# An antibody Fv against a Donghicola DUF4440 protein

## The starting interface

The target is a DUF4440 domain-containing protein from Donghicola, possibly a single domain of it.

Target sequence: MSIEDDRWRDEIEFWLSPSSFCKLRVAKDAVMVLPQARGIVHGADVLSVLGDADRWDQVSFSDEISLEHGDCFVLAYEARAEAEGRVYRALCSSTYCRSGDRWQMIAHHRNALD

Starting Fv: VH: DVQLQESGPSLVKPSQTLSLTCSVTGDSVTMGIWSWIRKFPGNRLEYMGYVISSNIKHYNPSLKSRISITRDTSKNQYYLDLNSVTTEDTATYYCANLNRGYWGQGTLVTVSA VL: DIVLTQSPATLSVTPGNSVSLSCRASQSIEIQLHWYQQKSHESPRLLIKFAASRMSGIPSRFSGSGSGTDFTLSINSVETEDFGMYFCQQSYSTPLTFGGGTKLEIK

Co-folded model of the target and the binder:
């Protein structure tokens, strides 16, 4: 099966799934860059940010680019997310790396548009 | 109140293309993950494929050479095309948004001469 | 493809009693296991996402547990409307796959 297809589905799930699931797919030493929230976060602070994050009902991606490099897969895209009359747009990237049989997110970046 | 409704022929001849439409109300097909699932006689469910955006689609490898999933955002619909059908493609076909748990009623398609 | 094996194939129960339905995956799928109910002449109804997260509107007598390869759907005090087919589905890897189902029927 395509590693790329699985990573794009993982990325959609990252936006739409409950935080308890997202915490399992994010590496414990992951780094996130969230300029319109807590800025640069890492380690345990990542899990806290995921616990506080707004839940989205729907998301769509555009301008998708992916790059496989060794045991890592990088996604870049524009996101449009919606929930209960809220609209959020951002330029995003995520990096997934394989550890054994598992892929985990090790980096995520959201730069809001607007 | 999101609703999905399948429509299309109930009878298709072998070697033809099976074409189905899913009409969606209460949500936009431009958002989320939109799937096709079929249920064979004997209660076996098979994932066929999904579309997320114009660029991101996945098809079950068992169907990859025969399947196409497309959408029309102006009509808020998405579509299944399954080429070169045989009697083994007889099933109830569902459209679904699996992440949110929304399913259509299903439509039985029989493939026979 | 990840194979999901459900057991038993048929489970007969008197209303009021409790049951457990099993789903076993051919490899670890972490918690990416979802449970559906399908009654005659109806579409599948999502009960539980991510092994244990009950969907809104699903009665509390339904619960899910498990991780890795072994998953259980429990129904405490089965009611007459609970009879029908139950399917597990994994979303860990494409293609998405479903279990063969367990038929819950009146004893």
């Amino acid at each position: 099966m395509s590693i790329e297809d699985d990573r794009w589905r993982d990325e959609i799930e990252f936006w739409l799934s409950p935080s308890s699931f997202c915490k399992l797919r994010v590496a414990k030493d992951a780094v996130m860059v969230l300029p319109q929230a807590r800025g640069i976060v890492h380690g345990a602070d990542v899990l806290s940010v995921l616990g506080d994050a707004d839940r989205w009902d729907q998301v769509s991606f555009s301008d998708e680019i992916s790059l496989e490099h060794g045991d890592c897969f990088v996604l870049a895209y524009e996101a449009r997310a919606e929930a209960e009359g809220r609209v959020y747009r951002a330029l995003c990237s995520s990096t997934y790396c394989r550890s054994g049989d598992r892929w985990q997110m090790i980096a995520h970046h959201r730069n809001a548009l607007d | 109140d999101v609703q999905l409704q399948e429509s299309g022929p109930s009878l298709v001849k072998p070697s033809q293309t099976l074409s189905l439409t899913c009409s969606v109300t209460g949500d936009s097909v431009t958002m989320g993950i939109w799937s096709w699932i079929r249920k064979f006689p004997g209660n076996r469910l098979e994932y066929m494929g999904y579309v997320i955006s114009s660029n991101i689609k996945h098809y079950n490898p068992s169907l990859k050479s025969r399947i196409s999933i497309t959408r029309d955002t102006s009509k808020n619909q998405y579509y299944l095309d399954l080429n070169s059908v045989t009697t083994e493609d007889t099933a109830t076909y569902y459209c679904a948004n699996l992440n949110r748990g929304y399913w259509g009623q299903g439509t039985l398609v029989t493939v026979s001469a | 493809d990840i194979v999901l094996t459900q057991s038993p194939a048929t489970l007969s129960v008197t209303p009021g009693n409790s049951v457990s339905l099993s789903c076993r995956a051919s490899q670890s799928i972490e918690i990416q296991l979802h449970w559906y109910q399908q009654k005659s002449h109806e579409s599948p109804r999502l009960l539980i996402k991510f092994a244990a997260s009950r969907m809104s509107g699903i009665p509390s007598r339904f619960s899910g547990s498990g991780s890795g390869t072994d998953f259980t759907l429990s129904i405490n005090s089965v009611e007459t409307e609970d009879f029908g087919m139950y399917f597990c589905q994994q979303s860990y890897s494409t293609p998405l796959t479903f279990g063969g189902g367990t038929k819950l029927e009146i004893k």

All structures here are models, so every effect on binding is a prediction rather than a measurement. Binder residues are prefixed H: (heavy) or L: (light), target residues have no prefix, and numbering is sequential along each chain.

CDR-H1 lies against the target strand at Q58 and V59, where H:G32 makes a backbone-to-backbone hydrogen bond. CDR-H2 spans D5, W8, I12 and E64. CDR-L3 meets the helical residues D6 and R9, while CDR-L1 and CDR-L2 flank F21.

## The light chain at R9 and R25

The first variant is L:S91T/L:S93K. L:S91 hydrogen-bonds to R9 through its backbone, and L:S93 only grazes D6 and R9. The pair is expected to help and is carried forward. Both positions keep much the same contacts. Elsewhere, H:Y50 gains a hydrogen bond to R9, H:N99 packs against L16 and L:K49 forms a salt bridge with E13, although L:I31 leaves F21. The benefit may be indirect and cannot be assigned to either replacement.

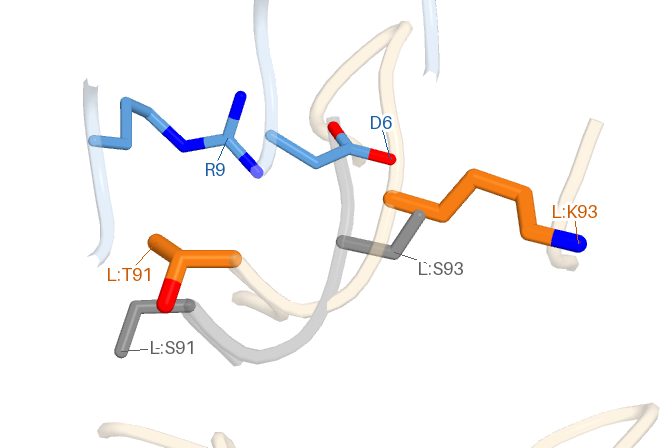
L:S91T/L:S93K beside D6 and R9, with old side chains gray, new ones orange and target residues blue. Throughout, dashed lines are the polar contacts of just the one model drawn; a bond that most other predictions lack is treated as absent in the text.

L:Q32R replaces a glutamine that hydrogen-bonds to R25. Compared with the best design so far, it is expected to hurt. The arginine forms a salt bridge with D10 and packs against F21 and R25, but it also brings a positive charge close to R25. Repulsion and the lost hydrogen bond probably outweigh the new pairing.

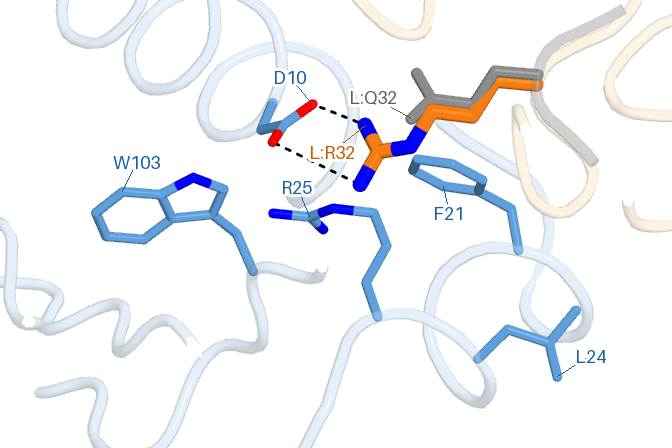
L:Q32R with D10, F21, L24 and R25.

## CDR-H2 between E64 and D5

H:N55 hydrogen-bonds to E64, and the next variant makes it threonine. H:N55T is expected to help, so it stays. The bond to E64 persists, and L:E30 gains packing against R102. A shorter, branched side chain may hold the same bond with less freedom to move, though the contacts do not establish this.

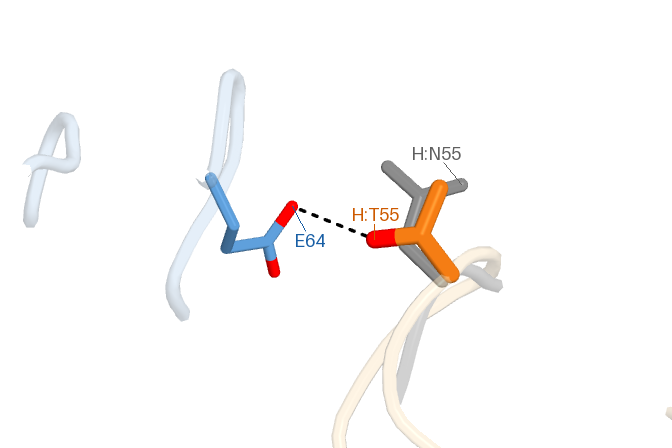
H:N55T beside E64.

H:S53W changes another hydrogen-bond partner of E64. The expectation is that it hurts badly. Tryptophan packs against S60 and F61 and bonds to the F61 backbone, but gives up E64, while H:I52 loses W8. New bonds from H:S54 to E64 and H:H58 to D5 evidently do not compensate. The site seems to suit a small hydroxyl better than a large ring.

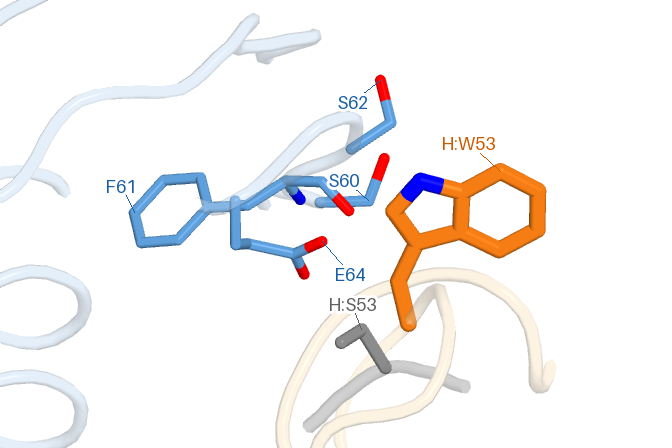
H:S53W with S60, F61, S62 and E64.

H:H58S replaces a histidine resting against D5. This is expected to help, and it joins the best design so far. Serine keeps the packing and adds a hydrogen bond to D5, its short hydroxyl apparently well placed for the carboxylate. L:T94 also gains contact with S2 and a hydrogen bond to R9, and L:I31 returns to F21, while L:E30 loses L24.

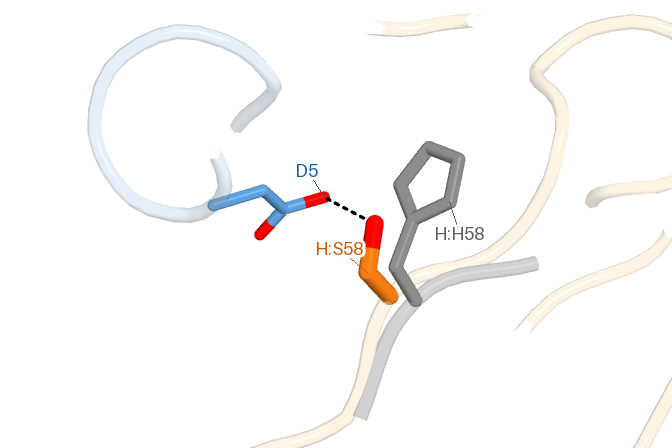
H:H58S beside D5.

## CDR-H2 and CDR-L3 along the first helix

In H:S53K/L:T94S, the heavy-chain serine being replaced bonds to E64, and the light-chain threonine touches S2 and bonds to D6 and R9. Together they are expected to hurt severely. Lysine settles against F61 and makes no salt bridge with E64. L:S94 keeps the hydrogen bonds but loses S2, and CDR-L1 loses packing on S20 and F21. The missing E64 bond echoes the tryptophan variant, though the two replacements cannot be separated here.

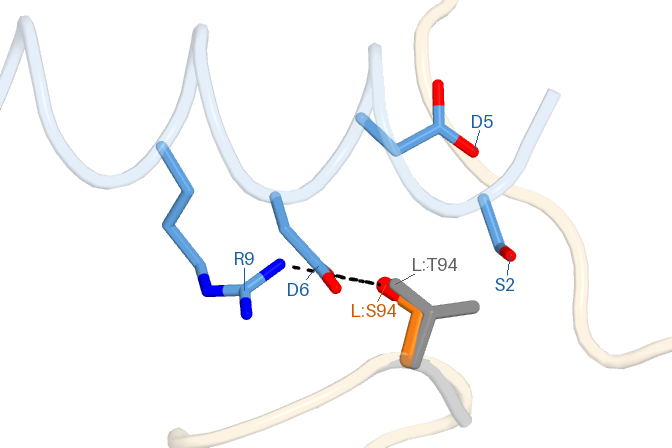
L:T94S with S2, D5, D6 and R9.

H:I52V/L:Y92L alters an isoleucine packed against W8 and I12 and a tyrosine bonded to the D101 backbone. The combination is expected to hurt. Valine reaches only I12, and leucine gives up D101 while bonding to R9 through its backbone. CDR-L1 again loses packing on S20 and F21. Any of these losses could contribute.

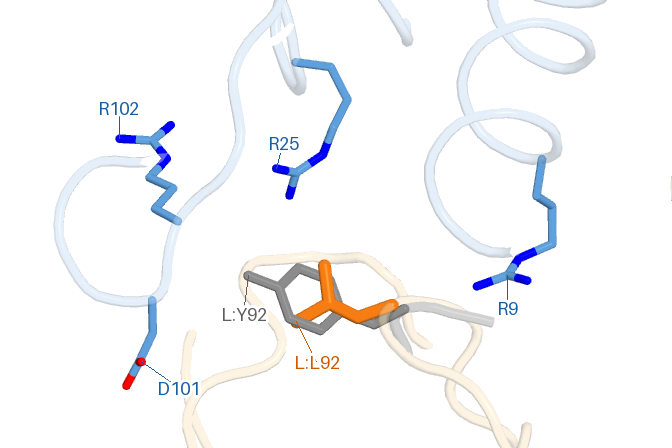
L:Y92L with R9, R25, D101 and R102.

L:Y92H changes that D101-bonded tyrosine alone. No real difference is expected, and tyrosine stays. Histidine only brushes D6, R9 and R25, while L:Q32 gains a hydrogen bond to D10. The D101 bond appears dispensable, or at least easily offset.

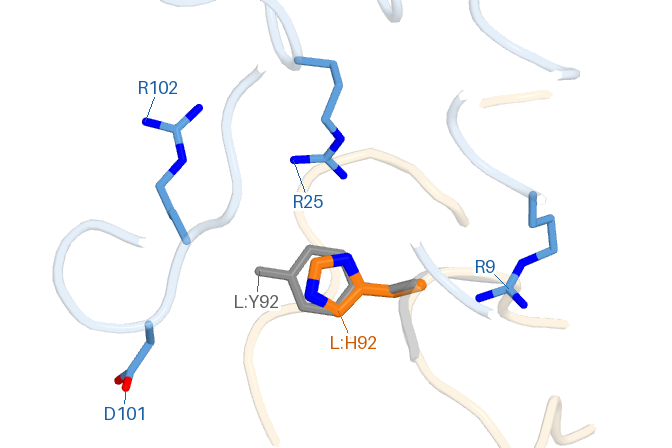
L:Y92H with R9, R25, D101 and R102.

H:S58N replaces the serine that packs against and bonds to D5. It is expected to hurt. Asparagine makes both of the same contacts, so these do not explain the result. CDR-L1 loses packing on S20 and F21, which hints that the longer side chain shifts how the Fv sits.

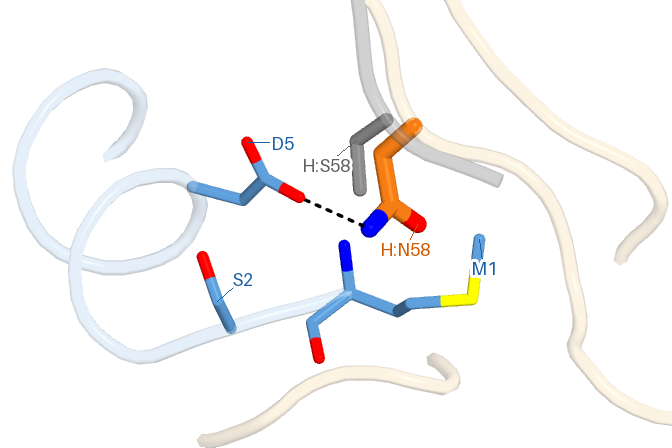
H:S58N with M1, S2 and D5.

## Around E13 and D5

L:K49G removes a framework lysine that forms a salt bridge with E13. Predicted binding is about the same, and the lysine is retained. Glycine makes no steady contact with the target, so the bridge probably adds little, as is common when charges can interact with water instead.

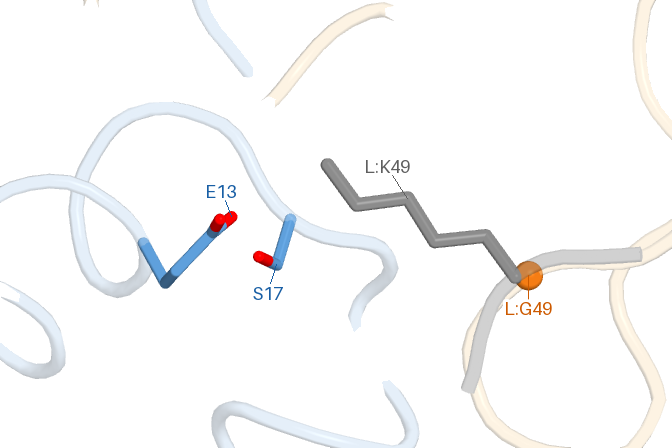
L:K49G with E13 and S17.

H:S58D/L:F50Y changes the serine bonded to D5 and a phenylalanine packed against E13, S17, P18 and F21. This variant is expected to hurt a great deal. Aspartate puts a negative charge beside D5, and tyrosine makes only faint contact with E13 and S17. Charge repulsion and lost aromatic packing are both plausible causes, and their shares are unknown.

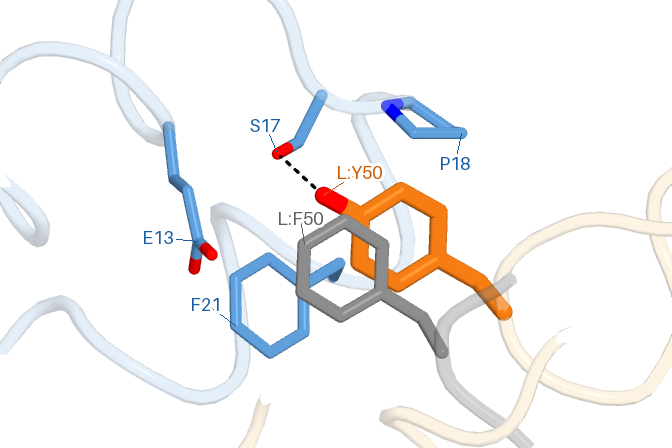
L:F50Y with E13, S17, P18 and F21.

## Near D101, W8 and E64

L:Y92R puts arginine in place of the tyrosine bonded to the D101 backbone. It is expected neither to help nor to hurt, and is not kept. Arginine preserves that bond but sits near the like charge of R25, while L:Q32 gains a bond to D10. This position seems to tolerate a positive charge better than L:Q32 does.

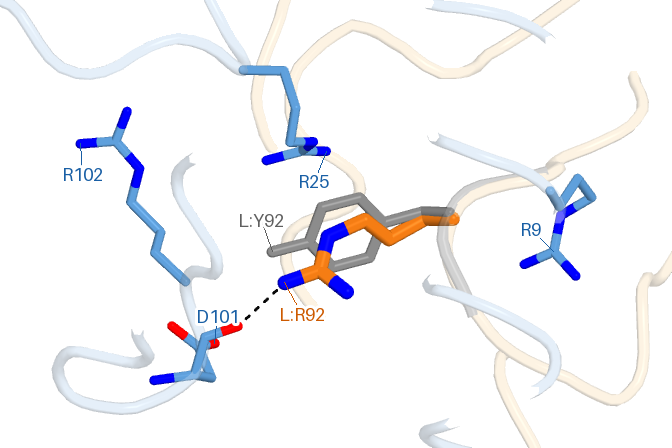
L:Y92R with R9, R25, D101 and R102.

H:I52V, now alone, shortens the isoleucine touching W8 and I12. The prediction is essentially unchanged, so isoleucine remains. Valine loses W8, but H:T55 gains packing against E64 and H:I56 against F61, perhaps making up for it. The cost of H:I52V/L:Y92L therefore probably comes from the leucine or from the combination.

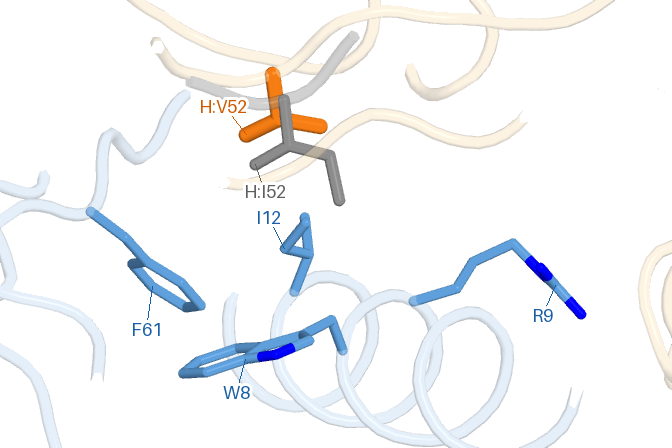
H:I52V with W8, R9, I12 and F61.

H:S53Q swaps the serine bonded to E64 for a longer neutral, polar residue. It is expected to hurt heavily. Glutamine packs against S60 and bonds to the F61 backbone instead, while H:I52 loses W8 and L:I31 loses F21. All the larger residues tried here miss E64, suggesting that short reach matters and polarity alone is not enough.

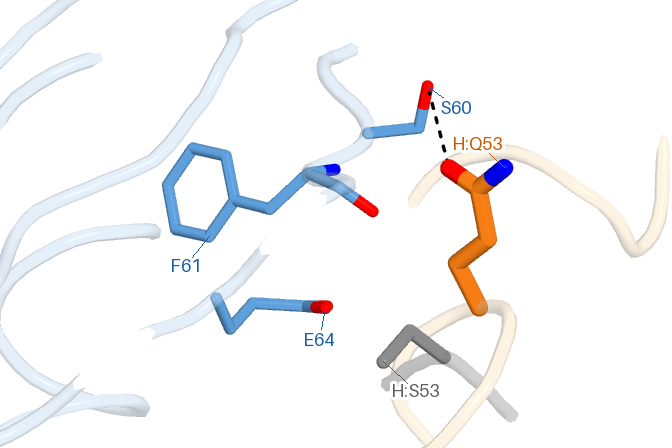
H:S53Q with S60, F61 and E64.

H:S58Y/L:Y92F replaces the serine bonded to D5 and the tyrosine bonded to D101. The two together are expected to hurt. H:Y58 touches D5 without a hydrogen bond, and L:F92 barely reaches the target. L:T94 loses S2 and its bond to R9, and L:I31 loses F21, undoing the gains that came with H:H58S. Bulk near D5 is a likely cause, though this variant does not isolate it.

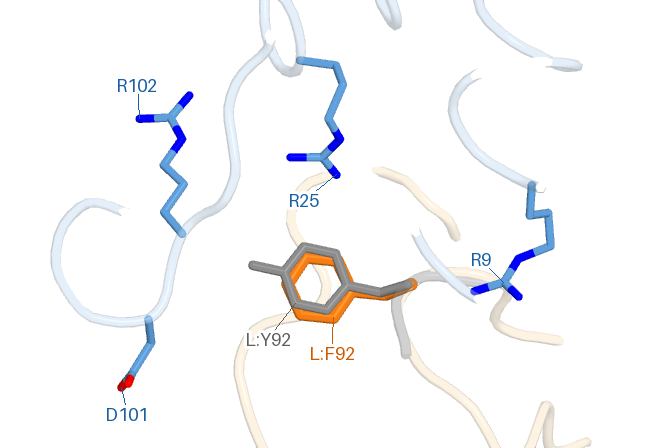
L:Y92F with R9, R25, D101 and R102.

## What the target wants

The best design overall carries H:N55T/H:H58S/L:S91T/L:S93K. It is predicted to bind far better than the starting Fv, with a confidently modelled interface.

Final Fv: VH: DVQLQESGPSLVKPSQTLSLTCSVTGDSVTMGIWSWIRKFPGNRLEYMGYVISSTIKSYNPSLKSRISITRDTSKNQYYLDLNSVTTEDTATYYCANLNRGYWGQGTLVTVSA VL: DIVLTQSPATLSVTPGNSVSLSCRASQSIEIQLHWYQQKSHESPRLLIKFAASRMSGIPSRFSGSGSGTDFTLSINSVETEDFGMYFCQQTYKTPLTFGGGTKLEIK

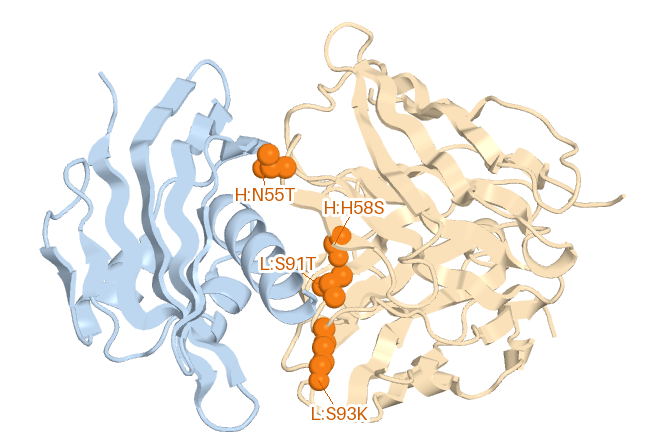
The final complex, with the target pale blue, the binder pale orange and side chains that differ from the start as orange spheres.

The predictions favor small hydroxyl side chains facing the target's acids: H:S53 and H:T55 at E64, and H:S58 at D5. They also favor neutral L:Q32 beside R25, and L:T91 with L:K93 as a pair. The best model rests on L:T94 bonding to D6 and R9, on L:F50 and L:I31 packing around F21, and on the untested CDR-H1 contact with V59.

There is more freedom at H:I52, which accepts valine, at L:Y92, which accepts histidine or arginine, and at L:K49, although none of these replacements brings a predicted gain. The predictions argue against larger residues at H:S53 or H:S58 and against arginine at L:Q32. With less certainty, because they were tried only in pairs, they also disfavor an acid beside D5, tyrosine at L:F50 and leucine at L:Y92.